Designing a minibinder against a Thermotogae macro domain protein

Burying a protein surface costs its polar groups their water, and a binder has to repay that cost with close packing and well-placed hydrogen bonds. At this site, on a macro domain-containing protein from Thermotogae, the task spans strands and loops where nonpolar side chains lie among acidic and basic ones.

The target sequence: MHVHLLERGRVLQLEIADITVQEVDAIVNPANAYLRHGGGVAGALVRAGGREIQLESDALVKRDGPLEVSGVAVTDSGTLKAGKIIHVLGPQLGEKKIEEKLYDSFMNVYKKAGSMGIVTLAMPAISTGIFGVSVRICAKKFFQATVDYFKNYPSSSLKLIKMCLINSKTYSEFLSISFDYFSSKQGL

The starting binder, 63 residues long: GPDEKDIKLIIRLLYRLPGYKSVEEFKELRDKIEALLAKNGLTWEDIKKHPDFDPEKMAKSNR

Folding the sequences together gives this model.
Amino acid sequence: MHVHLLERGRVLQLEIADITVQEVDAIVNPANAYLRHGGGVAGALVRAGGREIQLESDALVKRDGPLEVSGVAVTDSGTLKAGKIIHVLGPQLGEKKIEEKLYDSFMNVYKKAGSMGIVTLAMPAISTGIFGVSVRICAKKFFQATVDYFKNYPSSSLKLIKMCLINSKTYSEFLSISFDYFSSKQGL
Amino acid sequence: GPDEKDIKLIIRLLYRLPGYKSVEEFKELRDKIEALLAKNGLTWEDIKKHPDFDPEKMAKSNR
């Protein structure tokens, strides 16, 4: 685990961790456009939190249509320890303006969390699984969006962001890139 | 000037933040730190730069 202490006492944690068990106000789900939570993190969230998550997701899509790229939707969390789930559709490899869309995905998650008064947020990498975007691009856009979000929204309720990563290789890439964005005694 | 006992307590509470056990505890720890900062006319930046603060201890949750 590595911790960056940001401005106004905000904490950014990078760790190898299971997002489904995190005790936070909200968890981010890297969803598909139809909020059909079959595999990966999405499937794990429904298995851990219960079918209510999928039922609510189905109702949202029926009412509002599928998510657009960088779009977000919110559901309750069933039996998860987290209070809410923020579902986000990241871009897939091959899409135009993929880096801009990934940045917007992280920014829209943060804006939604702030509007909801979320204090603690846990999220995984977005678009890096079957969507095929490189971990390096994801990390860069995550850190850029994080810096820009707090610059533009300095009164945000967000005080803790946990980036929950699946393995040591992905963790090492995020950690290495983080030192391009945040000063610490460790980054000397 | 700032109370040295309060600075040591702020730093100890900072080391506990990553290891919080509930969202309520996280908020309580932060509120306590902010109250101690305000009492002493200190900012978060003052603590971040303080020679006794070691960011690696936050990552390892040392006691």

All structures and effects here are computed from predictions of the binding interface, and none is measured. Each variant is compared with the parent sequence, meaning the best design up to that point. Replacements are always in the binder.

Q: Binder loop residue S61 only grazes the target's M1. What does S61I do?

A: Computed binding goes down sharply, and the parent sequence stays. I61 finds no steady partner and the binder shifts, losing the hydrogen bond from its K48 to the target's L5 backbone. A branched side chain may not suit this loop, though the contacts leave the cause unclear.

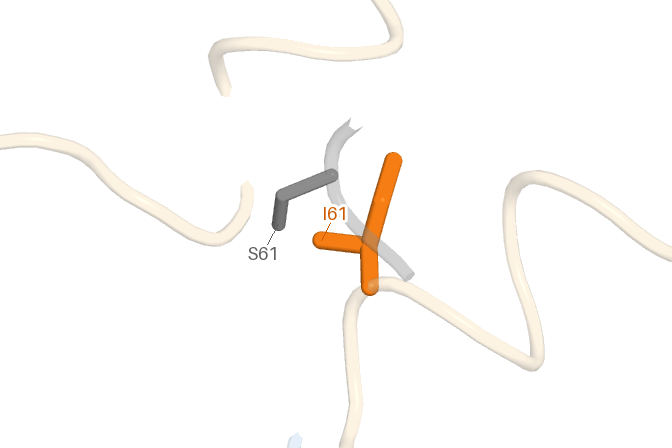
S61I, with the old binder laid onto the new pose, the old side chain gray and the new one orange; target residues, blue in close-ups, are too distant to be drawn here. Dashes in these pictures mark polar contacts in a single prediction; only those that persist from model to model count as bonds in the text.

Q: F26, in binder helix 2, rests against target T120, K159 and L160. How does F26L fare?

A: It sends computed binding far down and is dropped. The variant has no reliably predicted pose. Leucine is also hydrophobic, so this patch probably needs the ring's broad, flat surface.

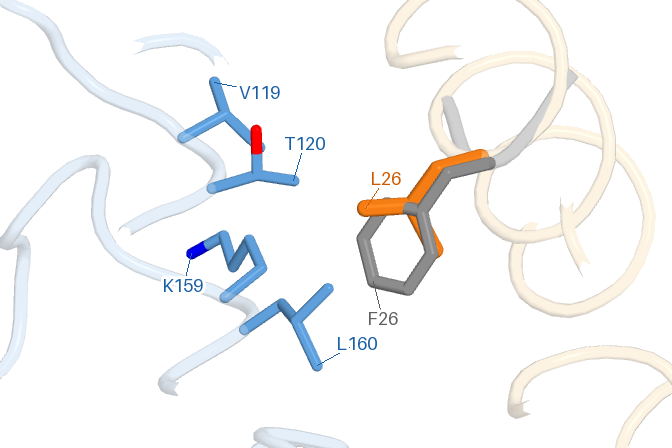
F26L laid onto the parent's pose, with target V119, T120, K159 and L160.

Q: Binder loop residue S22 brushes target E23, while P55 in helix 4 has no steady contact. What follows from S22T with P55L?

A: Computed binding goes up, and this becomes the parent sequence. T22 still only brushes E23, L55 lightly reaches target V3, L5, K185 and Q186, and binder A59 now packs against V3. Helix 4 may settle better without proline, but the two replacements cannot be separated here.

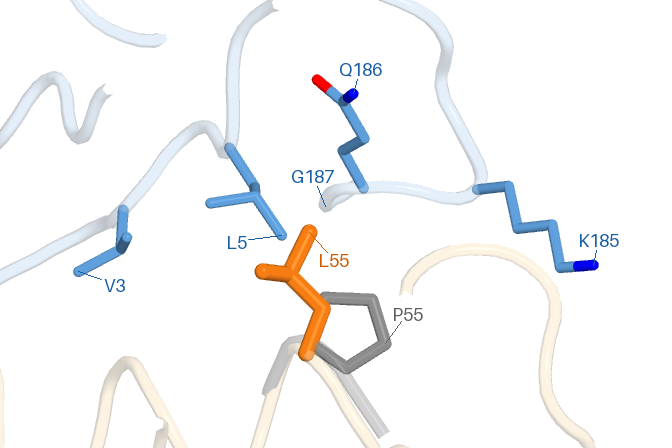
P55L with target V3, L5, K185, Q186 and G187.

Q: R30, in helix 2, hydrogen-bonds to the backbone of target R8 and G9 and lies against the similarly charged K159. What about R30Y?

A: Up goes computed binding, and Y30 is carried forward. Tyrosine keeps the backbone bonds and packs against G9 and K159, while binder W44 gains contact with target L5. The likely benefit is a ring that covers this surface and donates a hydrogen bond without repelling the lysine.

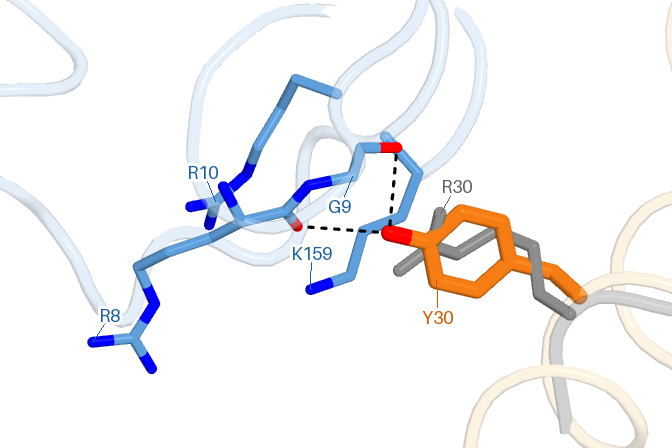
R30Y with target R8, G9, R10 and K159.

Q: K49, in helix 3, has no lasting contact with the target. What happens with K49W?

A: Computed binding holds level, so the parent sequence remains. W49 lies against target S183, S184 and K185, while binder W44 loses L5. Either these changes offset each other or covering that polar stretch is worth little.

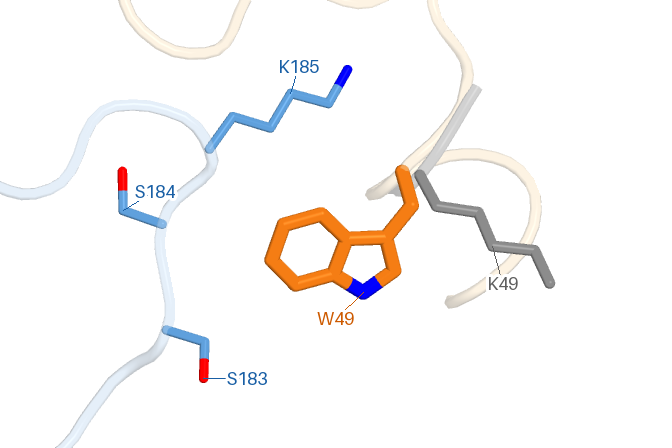
K49W with target S183, S184 and K185.

Q: Its neighbor K48 packs against target L5 and hydrogen-bonds to that residue's backbone. What is the effect of K48R?

A: There is little change in computed binding, and lysine stays. R48 keeps the packing without the hydrogen bond, and binder W44 slips off L5. Another long, positive side chain seems an adequate substitute.

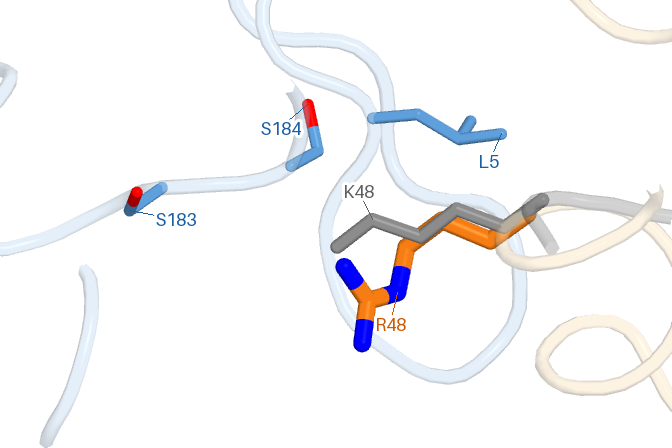
K48R with target L5, S183 and S184.

Q: In the parent sequence, L55 now sits against target V3 and S184. What comes of L55A?

A: Computed binding is about the same, and L55 is retained. A55 only skims target S184 and Q186, while contacts with V3 and L5 are reshuffled among other binder residues. Leucine's bulk appears dispensable, so the earlier gain may owe more to removing proline or adding T22.

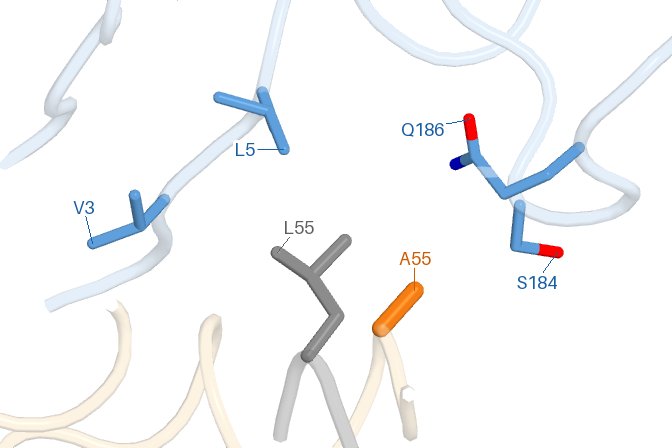
L55A with target V3, L5, S184 and Q186.

Q: M58, in helix 4, touches target V3 and V11, and S61 now has no steady partner. How do M58F and S61G do together?

A: The pair takes computed binding up, and both enter the parent sequence. F58 spans target V3, L5 and V11, G61 grazes M1 and V3, and binder A59 forms a backbone-to-backbone hydrogen bond with V3. The ring plausibly fills this nonpolar strand surface while glycine lets the chain approach, though neither is tested alone.

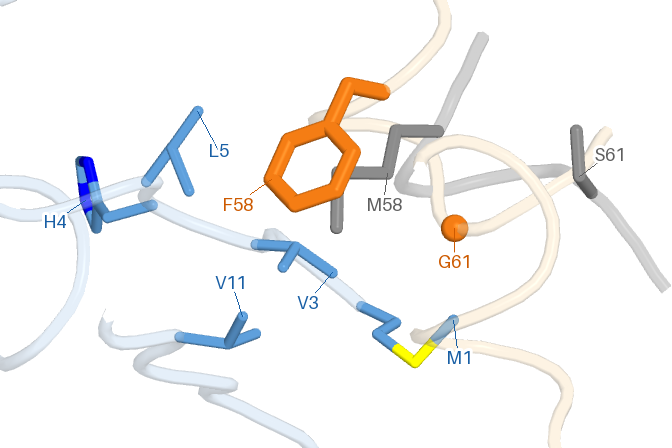
M58F and S61G with target M1, V3, H4, L5 and V11.

Q: In this new parent sequence, K48 still packs against target L5 and bonds to its backbone. What does K48R do here?

A: Computed binding scarcely moves, and K48 is kept. This time arginine holds the backbone bond and gives up the packing, which again suggests that either basic residue can serve.

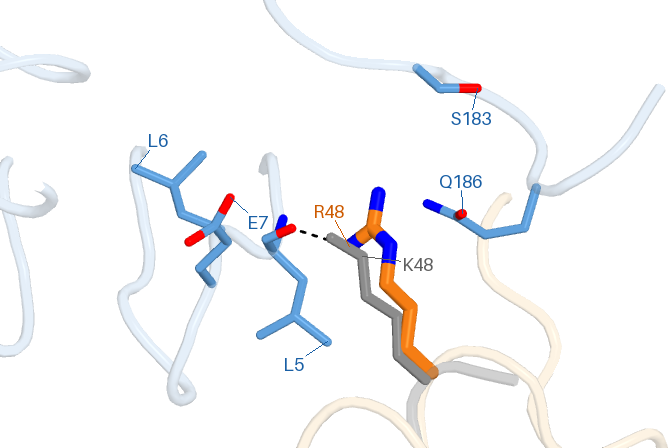
K48R with target L5, L6, E7, S183 and Q186.

Q: F58 lies across target V3, L5 and V11. What is the result of F58Y?

A: Computed binding goes down, so phenylalanine stays. Y58 keeps V3 and L5 but loses V11. The added hydroxyl probably fits poorly among these nonpolar side chains and displaces the ring.

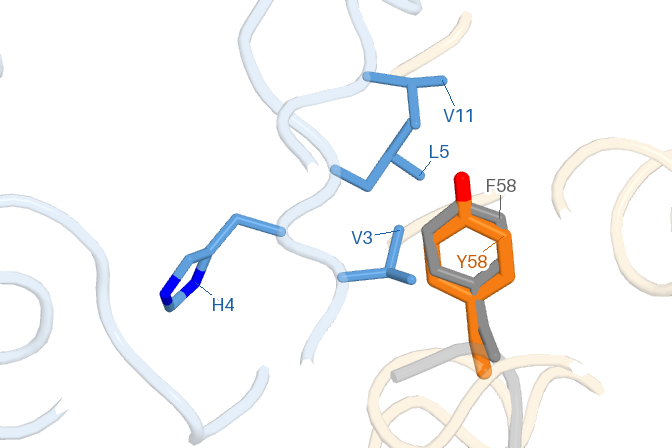
F58Y with target V3, H4, L5 and V11.

Q: And F58Q, at that same contact with V3, L5 and V11?

A: With glutamine, computed binding goes down, and the variant is set aside. Q58 makes no steady contact, and binder A59 loses its backbone bond to target V3. A flexible polar amide is presumably a poor cover for valine and leucine.

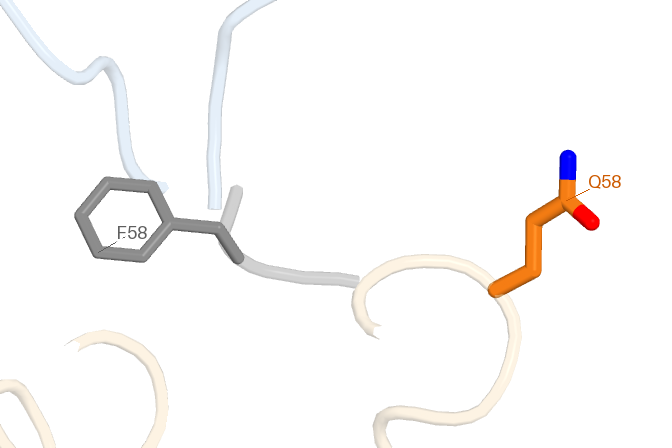
F58Q, with the old binder laid onto the new pose and no target residue near enough to draw.

Q: Binder loop residue P18 rests on target V3, which F58 also covers along with L5 and V11. What do P18V and F58L give?

A: Together they bring computed binding down, and neither is kept. V18 still touches V3 and adds a backbone hydrogen bond to target Q13, but L58 reaches only V3, and the bond from binder A59 disappears. Leucine may be too small to span the patch, although P18V could share the blame.

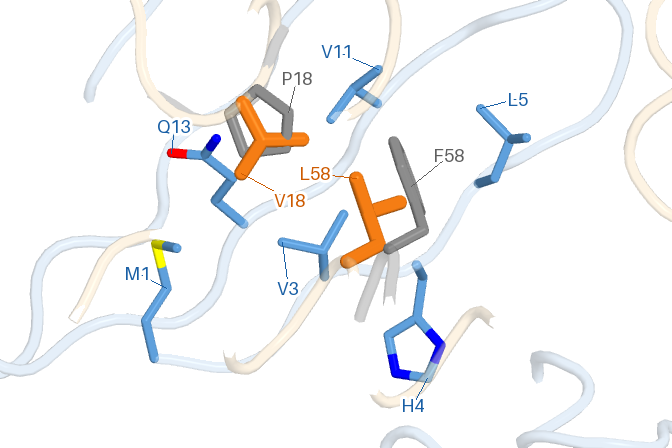
F58L and P18V with target M1, V3, H4, L5, V11 and Q13.

Q: L14, in helix 1, just reaches target L5, and T22 just reaches E23. What happens with L14F and T22V?

A: Computed binding goes down a long way, leaving the parent sequence in place. F14 packs against L5 and V22 still grazes E23, but binder Y20 loses its hold on E23. The ring might crowd the binder, or threonine's hydroxyl might support the loop; the contacts do not settle it.

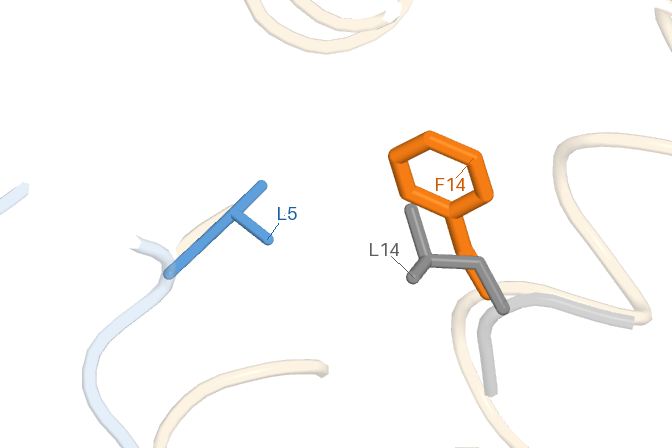
L14F with target L5.

Q: Binder V23, in helix 2, packs against target E23 and V24. How does V23A turn out?

A: It leaves computed binding roughly unchanged and is not adopted. A23 keeps V24 and makes a backbone-to-backbone bond with E23, while binder Y20 trades E23 for a hydrogen bond to target K162. This edge seems to allow another arrangement, so losing the Y20 contact with E23 need not be costly in itself.

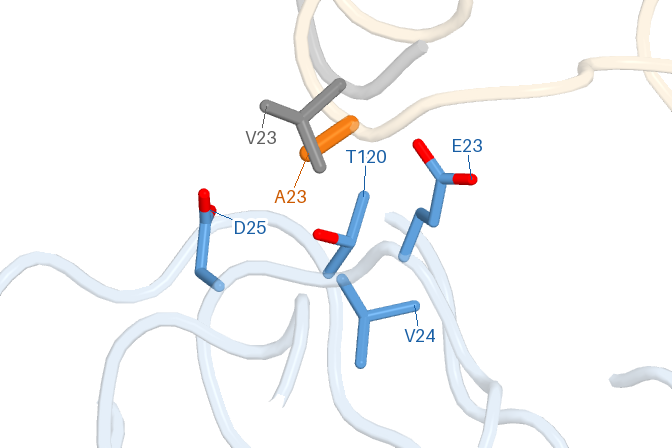
V23A with target E23, V24, D25 and T120.

Q: L17, in helix 1, lightly touches target V11, and K48 holds L5 by packing and a backbone bond. What about L17N with K48R?

A: Computed binding goes down steeply, and the pair is discarded. N17 still grazes V11 and R48 keeps the backbone bond, but binder F58 loses V11 and Y20 loses E23. Since K48R alone makes little difference to this parent, L17N is the likelier cause, perhaps because leucine supports the nonpolar packing around it.

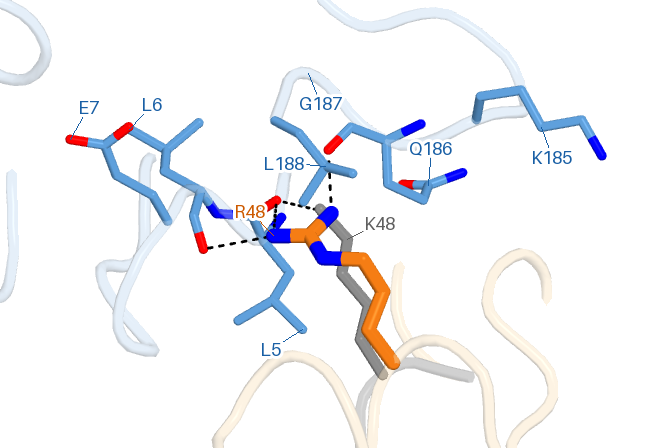
K48R with target L5, L6, E7, K185, Q186, G187 and L188.

Q: A59, in helix 4, touches target H2 and shares a backbone bond with V3, while K48 bonds to L5. What do K48E and A59I do?

A: The result is a large step down in computed binding, and the parent sequence stands. I59 keeps alanine's contacts, whereas E48 packs against L5 without the hydrogen bond. Glutamate cannot donate to a backbone carbonyl and brings negative charge near target E7, though isoleucine's bulk may also contribute.

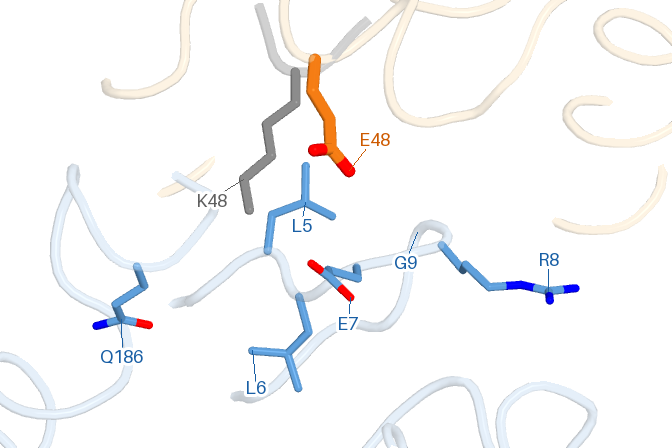
K48E with target L5, L6, E7, R8, G9 and Q186.

Q: Y30 bonds to the backbone of target R8 and G9, and K48 to that of L5. What follows from Y30H with K48M?

A: Computed binding goes down heavily, and both replacements are rejected. H30 still packs against G9 and K159 but bonds only to G9, and M48 packs against L5 with no bond. Histidine's shorter reach and methionine's lack of a donor or charge could each matter.

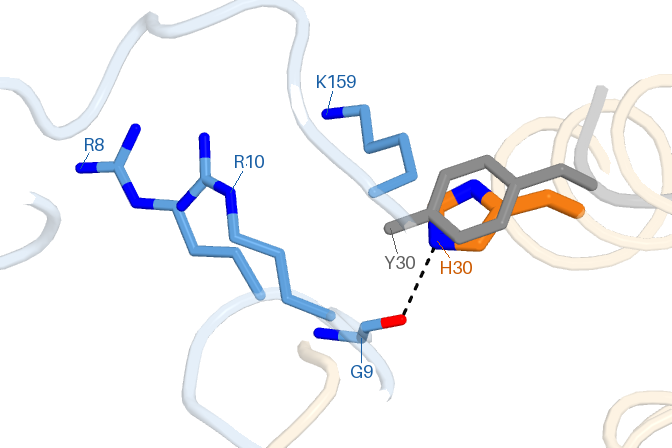
Y30H with target R8, G9, R10 and K159.

The best design overall carries S22T, R30Y, P55L, M58F and S61G. Its computed binding is far above that of the start, and its interface is predicted with confidence.

The final sequence: GPDEKDIKLIIRLLYRLPGYKTVEEFKELYDKIEALLAKNGLTWEDIKKHPDFDLEKFAKGNR

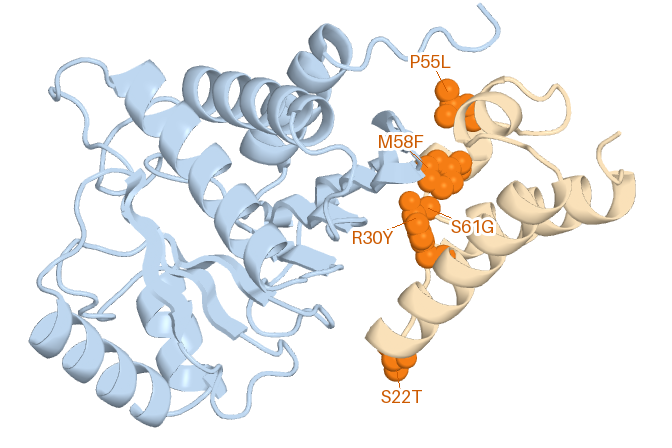
The final complex, with the target pale blue, the binder pale orange and the side chains that differ from the start as orange spheres.

For this target, the predictions favor aromatic residues at three binder positions: F26 against target V119, T120, K159 and L160; Y30 bonding to the R8 and G9 backbone without adding positive charge beside K159; and F58 across V3, L5 and V11. They also favor lysine or arginine at binder position 48, beside target L5. Around these, binder A59 pairs with the V3 backbone, W44 covers R8 and G9, and K27 forms a salt bridge with D25, though none of these is tested alone. Binder positions 23, 49 and 55 tolerate the changes tried.

The predictions disfavor leucine at 26, polar side chains at 58, isoleucine at 61 and probably asparagine at 17. From paired replacements only, they also caution against leucine at 58, histidine at 30, and glutamate or methionine at 48.